# Designing a minibinder against isopentenyl-diphosphate Delta-isomerase

Target sequence: MNQMIEELLILVNQQDTPIGTMPKLLAHQRGCLHRAFSIFIFNHKNELLIQQRALHKYHSAGQWANSCCSHPRPQEETHDAALRRLNDELGFSTELKHVGEFIYKADVYGGLIEHEYDHLFVGYYDALVIPNPDEVSAIRWVSLDVLDKEIRIHPEKFTPWFKKIWEKYPLLNFYS

Starting binder, 64 residues: MSPKLFILKFLARAALRIIDVTLRFGGKEFEMKDDEESKEEFVKEFEEFIKEEEEKEKKEKEKQ

Here is the predicted structure of the unmutated complex.
Amino acid sequence: MNQMIEELLILVNQQDTPIGTMPKLLAHQRGCLHRAFSIFIFNHKNELLIQQRALHKYHSAGQWANSCCSHPRPQEETHDAALRRLNDELGFSTELKHVGEFIYKADVYGGLIEHEYDHLFVGYYDALVIPNPDEVSAIRWVSLDVLDKEIRIHPEKFTPWFKKIWEKYPLLNFYS
Amino acid sequence: MSPKLFILKFLARAALRIIDVTLRFGGKEFEMKDDEESKEEFVKEFEEFIKEEEEKEKKEKEKQ
Repeated sequence: MNQMIEELLILVNQQDTPIGTMPKLLAHQRGCLHRAFSIFIFNHKNELLIQQRALHKYHSAGQWANSCCSHPRPQEETHDAALRRLNDELGFSTELKHVGEFIYKADVYGGLIEHEYDHLFVGYYDALVIPNPDEVSAIRWVSLDVLDKEIRIHPEKFTPWFKKIWEKYPLLNFYS
Repeated sequence: MSPKLFILKFLARAALRIIDVTLRFGGKEFEMKDDEESKEEFVKEFEEFIKEEEEKEKKEKEKQ
């Protein structure tokens, strides 16, 4: 029941220096660069945990996405925000290792612009996942090969972010 | 496939569909602009990096 409360995002420059805050929708309407994070959870088979967004979510309801993607609150450290959202959405806690950043700007569905300073985190979890039904309707463990095939065959089932992994360039460039 | 390689390959595929990308991972930085020369350079540099990481993982696995 969060659609009536507008989340504030941390606006940043190209060096991840905070320069202000902005409501989430407005930031995406204007294409403002803002801080975000993406979490990738793997099991002992090195399969990725993916989630299906709950049907009442404002964006991408019922679509599949990586383990957890969200935004820190104003004044919140990114690692702390990642741990908080992981627990809130997927019901567990595990060590998260910061592995990089992915800064990008892209036009997305509905005339919105995604412009994110996206911090990348990796974690491991092998026990039963009991997701929060207010956030997540289902989870799956998938290998890269399976995920790649499903996105090619059924792109409509995945969030715009996951659909961006479709590309004209041959996959052979990454496997040769 | 290790989580590191999984994420690298996943992000590389995503980056090729996006304009103005910067990726910082594993102590390396990759930048891609919206022109064919930049995309070709990105692919070349990224493929070399992936091959290096695959060889490192193979050698580490052989030590175990």

The target was isopentenyl-diphosphate Delta-isomerase, an enzyme of isoprenoid biosynthesis. The site combined strand residues, including Phe40, Phe42 and the stretch from Val99 to Ala106, with helical residues such as Leu144, Asp148 and Trp161. All structures and binding outcomes here came from computation, not experiment.

Each mutant was built on, and compared with, the best design so far, called the reference. The first reference was the starting binder, which could not be placed reliably on the target.

1. The binder was changed by A14R, with no net effect on predicted binding. A methyl group in its first helix became a long, positive side chain, but the binder's position remained too uncertain to assign contacts. The swap was not kept.

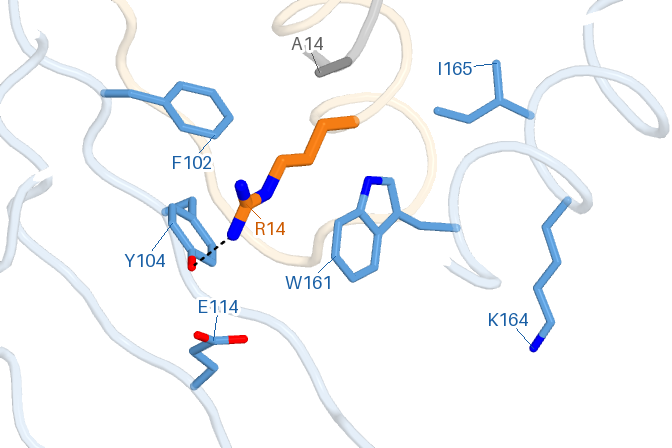
The A14R swap near target Phe102, Tyr104 and Trp161, with the old side chain gray, the new one orange and target residues blue. In every panel, a dashed line is a polar contact in that particular model; the discussion ignores those that don't recur across predictions.

2. The T22I swap compromised predicted affinity. It replaced a hydroxyl group in the binder's first strand with hydrocarbon while preserving the branched shape that strands favor. Neither version docked convincingly, so contacts could not explain the decline.

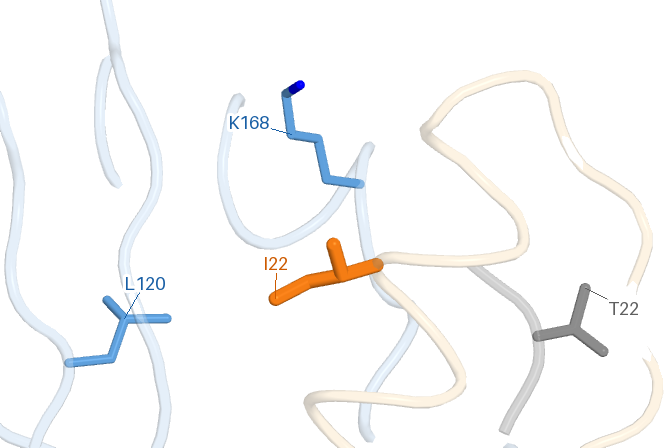
T22I with target Leu120 and Lys168, the old binder laid onto the new pose.

3. With A14R, R17Q and T22I in place, the binder was predicted to underperform the reference. The swaps moved a positive charge about one turn along the first helix and made the strand more hydrophobic. Placement stayed uncertain, and the decline resembled that of T22I alone.

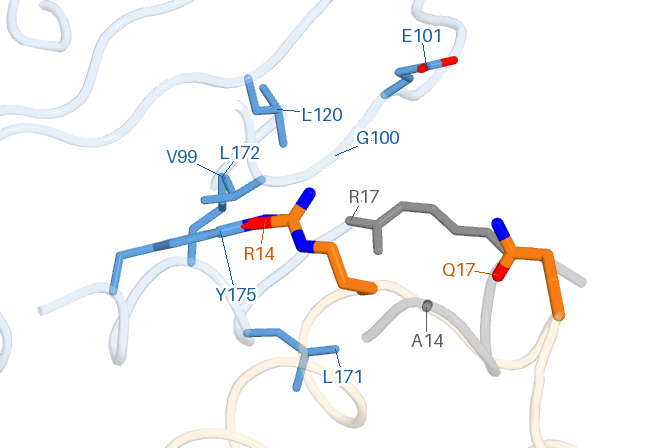
A14R and R17Q with target Glu101, Leu171 and Tyr175, the old binder laid onto the new pose.

4. The binder received A14E, A15I and T22L, and predicted binding was impaired. The first helix gained an acid and a bulky hydrophobic residue, while strand position 22 again lost its hydroxyl. No dependable contacts emerged to show which mattered, and the starting binder remained the reference.

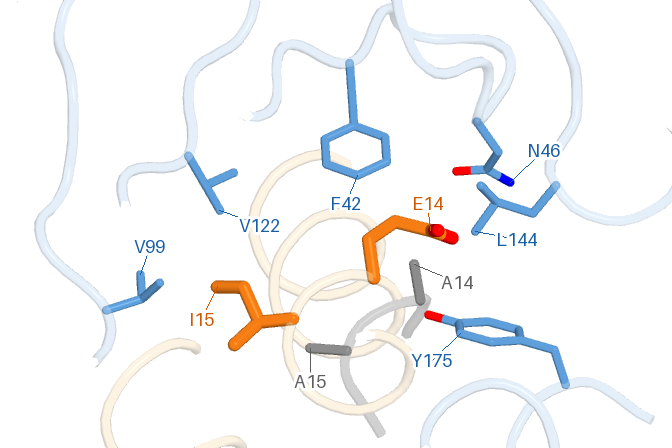
A14E and A15I with target Phe42, Val99 and Leu144, the old binder laid onto the new pose.

5. The I18A and L23I swaps greatly boosted predicted affinity. The binder now had a defined position, with its loop residue Ala18 grazing target Tyr104, Lys105 and Ala106, and its strand residue Ile23 resting against target Phe102. Removing a branched side chain may have eased the loop's fit, and isoleucine suits both a strand and an aromatic neighbor. Neither swap was tested alone, and both entered the new reference.

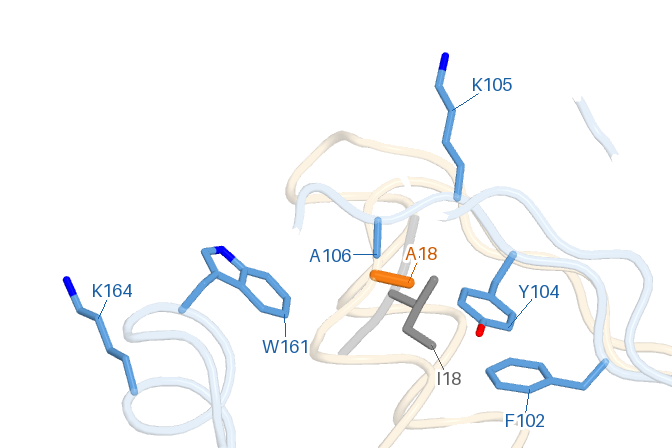
I18A beside target Tyr104, Lys105 and Ala106.

6. With L16P, R24Q and E36D, the binder fell far below the reference in predicted binding. Binder Leu16 had leaned on target Phe162, whereas proline, which tends to disrupt helices, found no lasting partner. Binder Gln24 kept the backbone hydrogen bond to target Glu101 but lost arginine's salt bridge to that residue and its hydrogen bond to target Tyr117. Position 36 made no stable contact in either form. Binder Arg13 also lost its salt bridge to target Asp148, so the damage reached beyond the swapped positions.

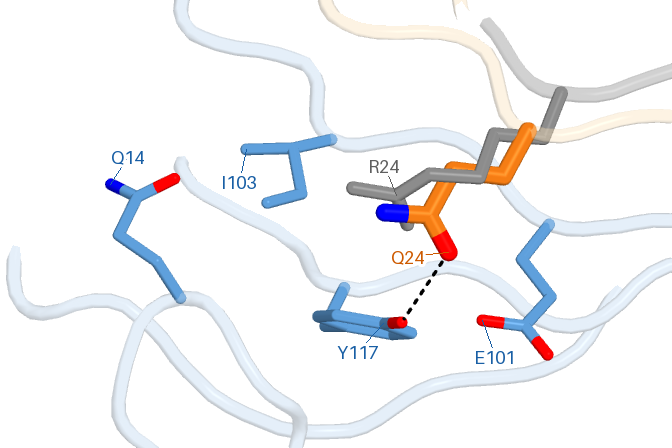
R24Q near target Glu101 and Tyr117.

7. The binder was changed by M1Y and D20V, and a large predicted impairment followed. Binder Met1 had lain against target Leu144, Asp145 and Asp148, while tyrosine touched Leu144 and Tyr175. Binder Val20 preserved the backbone bond to target Lys105. Although some contacts appeared elsewhere, binder Ile7 left target Phe42 and binder Arg13 left target Phe174, suggesting a less well seated first helix.

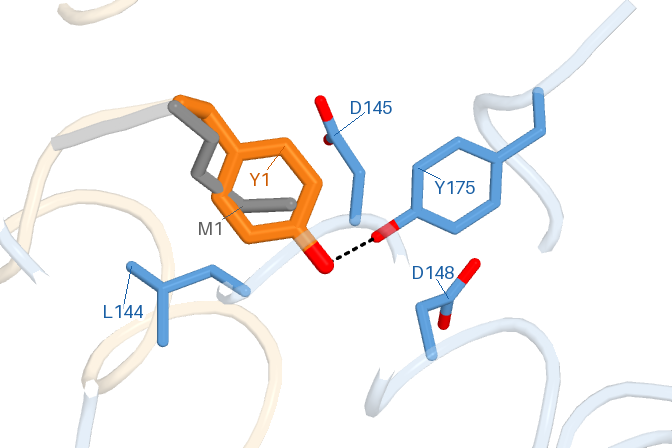
M1Y among target Leu144, Asp145, Asp148 and Tyr175.

8. The A14I, A18W and I19Q swaps severely compromised predicted affinity. Binder Ile14 kept target Phe102 and added Ile165, and binder Trp18 spread over target Tyr104, Ala106 and Trp161. Binder Gln19, however, traded isoleucine's packing and backbone bond with target Lys105 for a hydrogen bond to target Asp107. The added hydrophobic contact may not have repaid the lost backbone pairing, though the swaps could not be judged separately.

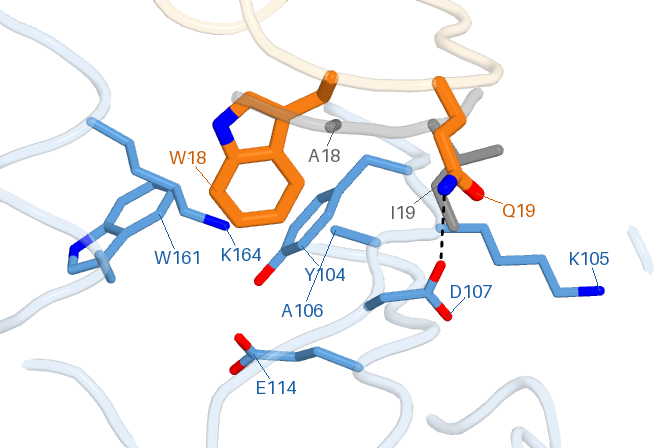
A18W and I19Q near target Tyr104, Lys105, Asp107 and Trp161.

9. With R24H in place, the binder roughly matched the reference in predicted binding. Histidine retained the backbone bond to target Glu101 and replaced the salt bridge with a hydrogen bond and close packing, while the bond to target Tyr117 disappeared. The salt bridge therefore seemed dispensable when the side chain engaged the glutamate another way. The reference kept Arg24.

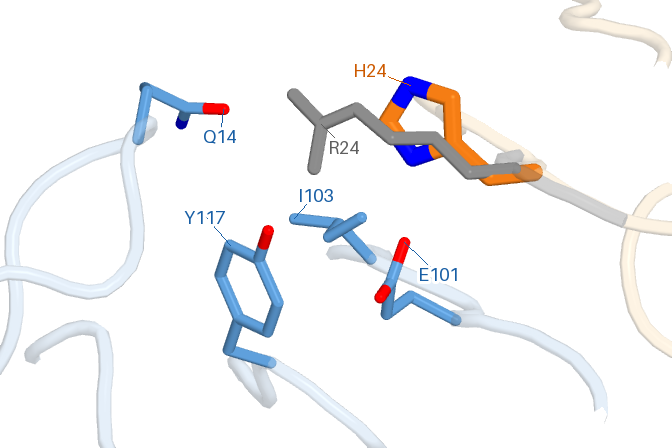
R24H near target Glu101, Ile103 and Tyr117.

10. The binder took on F10L, R24E and K39E, and predicted binding dropped sharply. Previously, binder Phe10 had met target Phe40, Arg24 had paired with target Glu101, and Lys39 had brushed target Trp161. The mutant could no longer be positioned reliably. Repulsion between binder Glu24 and target Glu101 was one plausible cause, and losing the aromatic ring at position 10 was another.

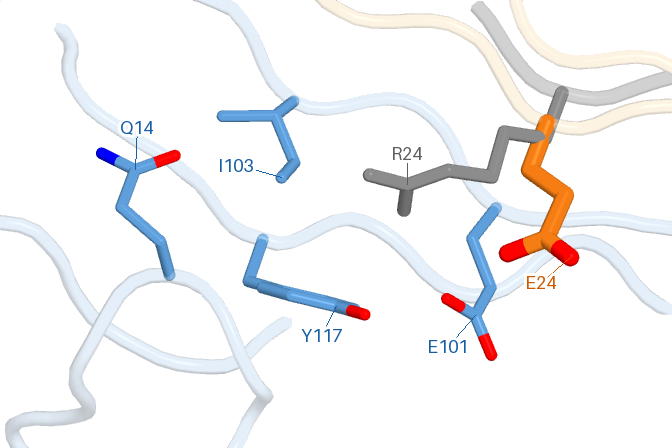
R24E with target Gln14, Glu101 and Tyr117.

11. The S2F, A14L and L16Q swaps weakened predicted affinity. Binder Ser2 had only skimmed the target, whereas phenylalanine reached target Val99, Val122 and Tyr124, adding a backbone hydrogen bond to the last. Binder Leu14 stayed on target Phe102, but polar Gln16 gave up target Phe162. The binder shifted and its Arg13 lost the salt bridge to target Asp148, so gains at the terminus apparently came with costs along the helix.

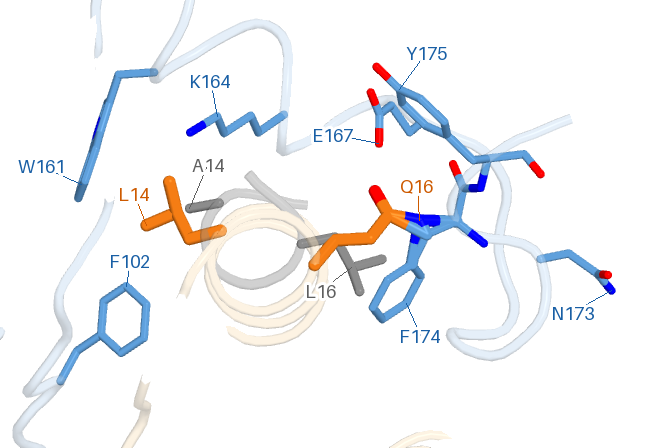
L16Q and A14L with target Phe102, Phe174 and Tyr175.

12. Carrying M1F, I7V and R13K, the binder was predicted to perform about as well as the reference. Its first residue moved to target Phe42 and Asn46, and the shorter Val7 held target Phe40 but not Phe42. Binder Lys13 packed less widely than arginine, yet preserved the salt bridge to target Asp148 and bonded to the backbone of target Leu172. Conserving hydrophobicity and charge probably softened these changes, none of which was kept.

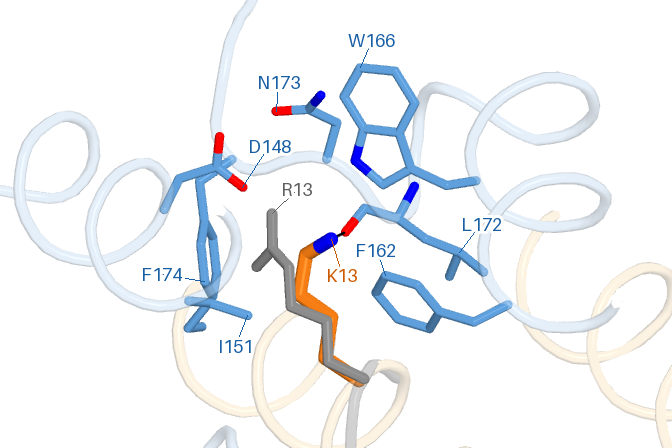
R13K near target Asp148, Leu172 and Phe174.

13. The binder was changed by F6N and L11F, with a large loss of predicted binding. Binder Phe6 had nestled among target Leu48, Leu144, Leu147 and Ile151, and binder Leu11 against target Phe102 and Leu120. No trustworthy placement survived. Asparagine is a poor match for such a hydrophobic pocket, and the larger ring at position 11 may have crowded its neighbors. Either could have been responsible.

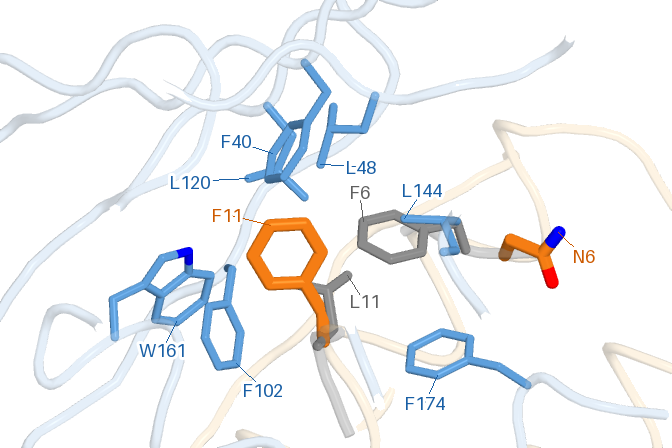
F6N and L11F with target Leu48, Phe102, Leu120 and Leu144.

14. The A18R and E40R swaps left predicted affinity about the same. Binder Arg18 lay against target Phe102 and Tyr104, making fuller contact than alanine had, while position 40 lost a faint touch on target Tyr169. Binder Asp20 lost its backbone bond to target Lys105, perhaps offsetting the gain. Position 18 evidently could accept a long side chain, but the reference stayed unchanged.

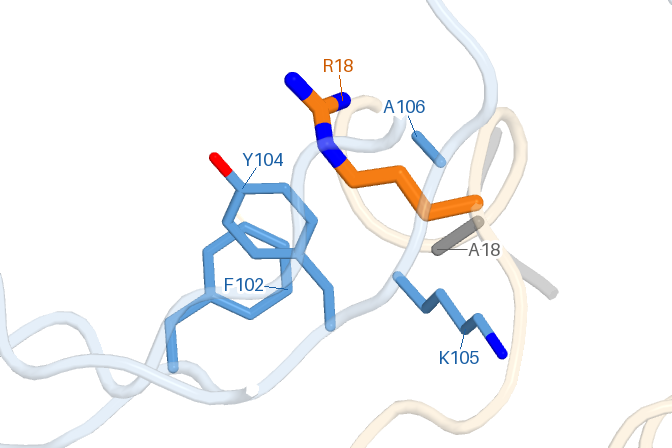
A18R beside target Phe102 and Tyr104.

15. With R13M and A18I, the binder was predicted to trail the reference by a wide margin. Its location on the target became uncertain again. Methionine could not reproduce the salt bridge from binder Arg13 to target Asp148, and Ile18 restored the starting residue where alanine had sat lightly beside target Tyr104. Both were credible causes, and Ile23 was not enough to hold this mutant in place.

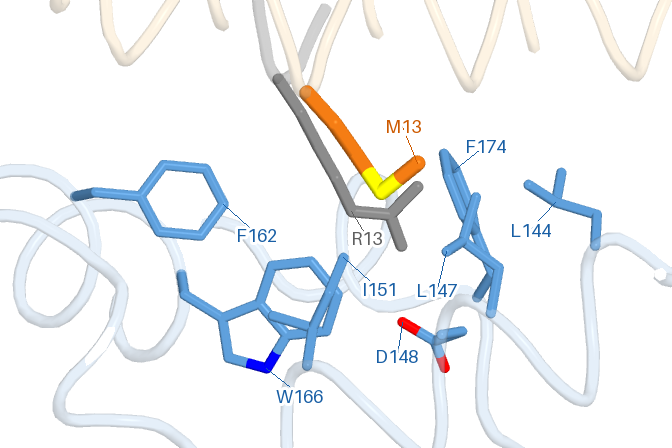
R13M with target Asp148, Ile151, Phe162 and Phe174.

16. The binder received I23S, R24M and E54Q, and predicted binding was heavily impaired. Binder Ser23 lost isoleucine's contact with target Phe102, and Met24 lost every link to target Glu101 and Tyr117, including the backbone bond. The binder adopted a different pose, with its previously unengaged position 54 just reaching target Phe174. The strand's side chains probably helped to hold its backbone pairing in place.

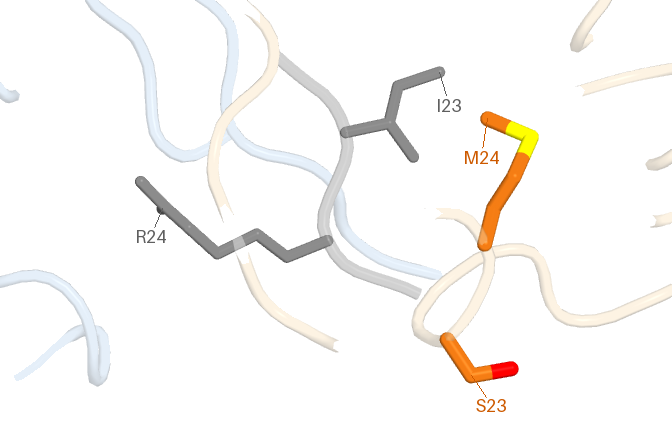
R24M and I23S, the old binder laid onto the new pose, with no target residue close enough to draw.

17. The I19S swap boosted predicted affinity. Binder Ile19 had pressed against target Lys105 and Ala106. Serine gave up that packing, kept the backbone-to-backbone bond with Lys105, and added a side-chain hydrogen bond to the same residue's backbone. A small hydroxyl probably suited this polar strand edge better than hydrocarbon did. The first helix also exchanged some contacts, with binder Phe10 and Ala14 gaining target Ile165. This mutant became the reference.

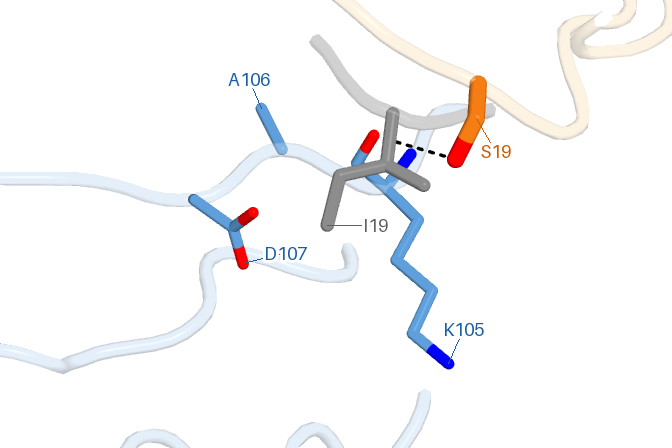
I19S beside target Lys105, Ala106 and Asp107.

18. With K9R, A14R and R17Q in place, the binder outperformed the reference in predicted binding. The pose shifted, and binder position 9 left target Phe174 and Tyr175 to form a salt bridge with Asp148 and a hydrogen bond to the backbone of Leu171. Binder Arg14 retained target Phe102 and reached Tyr104 with a hydrogen bond. Binder Gln17 settled against target Ile153, surrendering arginine's contacts, including a salt bridge to target Glu167. The new arginine bonds may have outweighed that loss, but no swap could be credited individually, and A14R alone had made no clear difference to the starting binder. All three were carried forward.

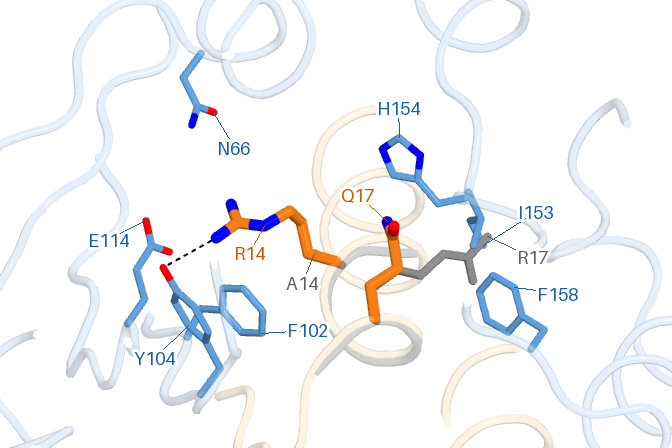
R17Q and A14R with target Phe102, Tyr104 and Ile153, the old binder laid onto the new pose.

19. The binder was changed by Q17E and D20E, and a steep fall in predicted binding followed. Binder Glu17 left target Ile153 for a salt bridge with Lys164, and Glu20 formed a backbone bond to target Lys105 where aspartate had made only glancing contact. However, the binder shifted, and its Met1 lost backbone hydrogen bonds to target Asn46 and Asp145. The new local bonds may have drawn it into a poorer overall fit.

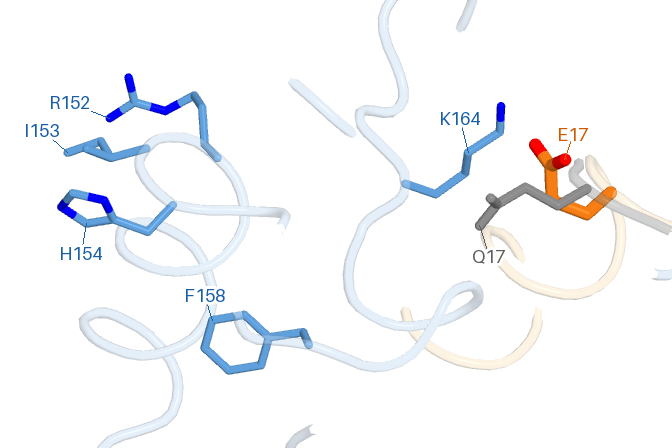
Q17E with target Ile153 and Lys164.

The best design overall was mutant 18, which carried K9R, A14R, R17Q, I18A, I19S and L23I. It was predicted to bind far better than the starting binder, and its interface was modelled with confidence.

Final sequence: MSPKLFILRFLARRALQASDVTIRFGGKEFEMKDDEESKEEFVKEFEEFIKEEEEKEKKEKEKQ

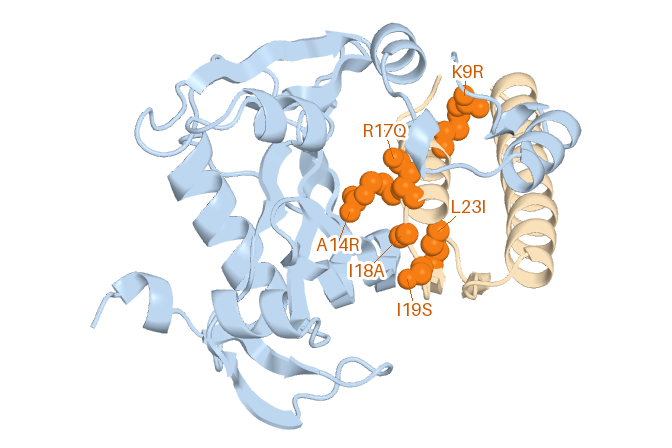
The final complex, with the target pale blue, the binder pale orange and side chains that differ from the start as orange spheres.

For this target, the predictions favored a first helix with a hydrophobic face: binder Phe6 among target Leu48, Leu144, Leu147 and Ile151, Ile7 and Phe10 on target Phe40, Leu11 on target Phe102, and Leu16 on target Phe162. Beside that face, the best design used positive side chains at 9 and 13 to pair with target Asp148, arginine at 14 to reach target Tyr104, and neutral glutamine at 17 against target Ile153.

They also favored backbone pairing from binder positions 19, 22 and 24 to target Lys105, Ile103 and Glu101, respectively. This went with a small hydroxyl at 19, a branched hydrophobic residue at 23, and arginine or histidine at 24. Position 18 accepted alanine or arginine. The binder's second helix covered target Trp161, Ile165, Tyr169 and Leu171, although its preferences were scarcely tested.

The changes to avoid were inferred mostly from combined swaps: polar residues at 6, 16 or 23, proline in the first helix, acids at 17 or 24, isoleucine or tryptophan at 18, and loss of the charge at 13. A new contact did not by itself improve predicted binding, and had to be weighed against what the rest of the interface gave up.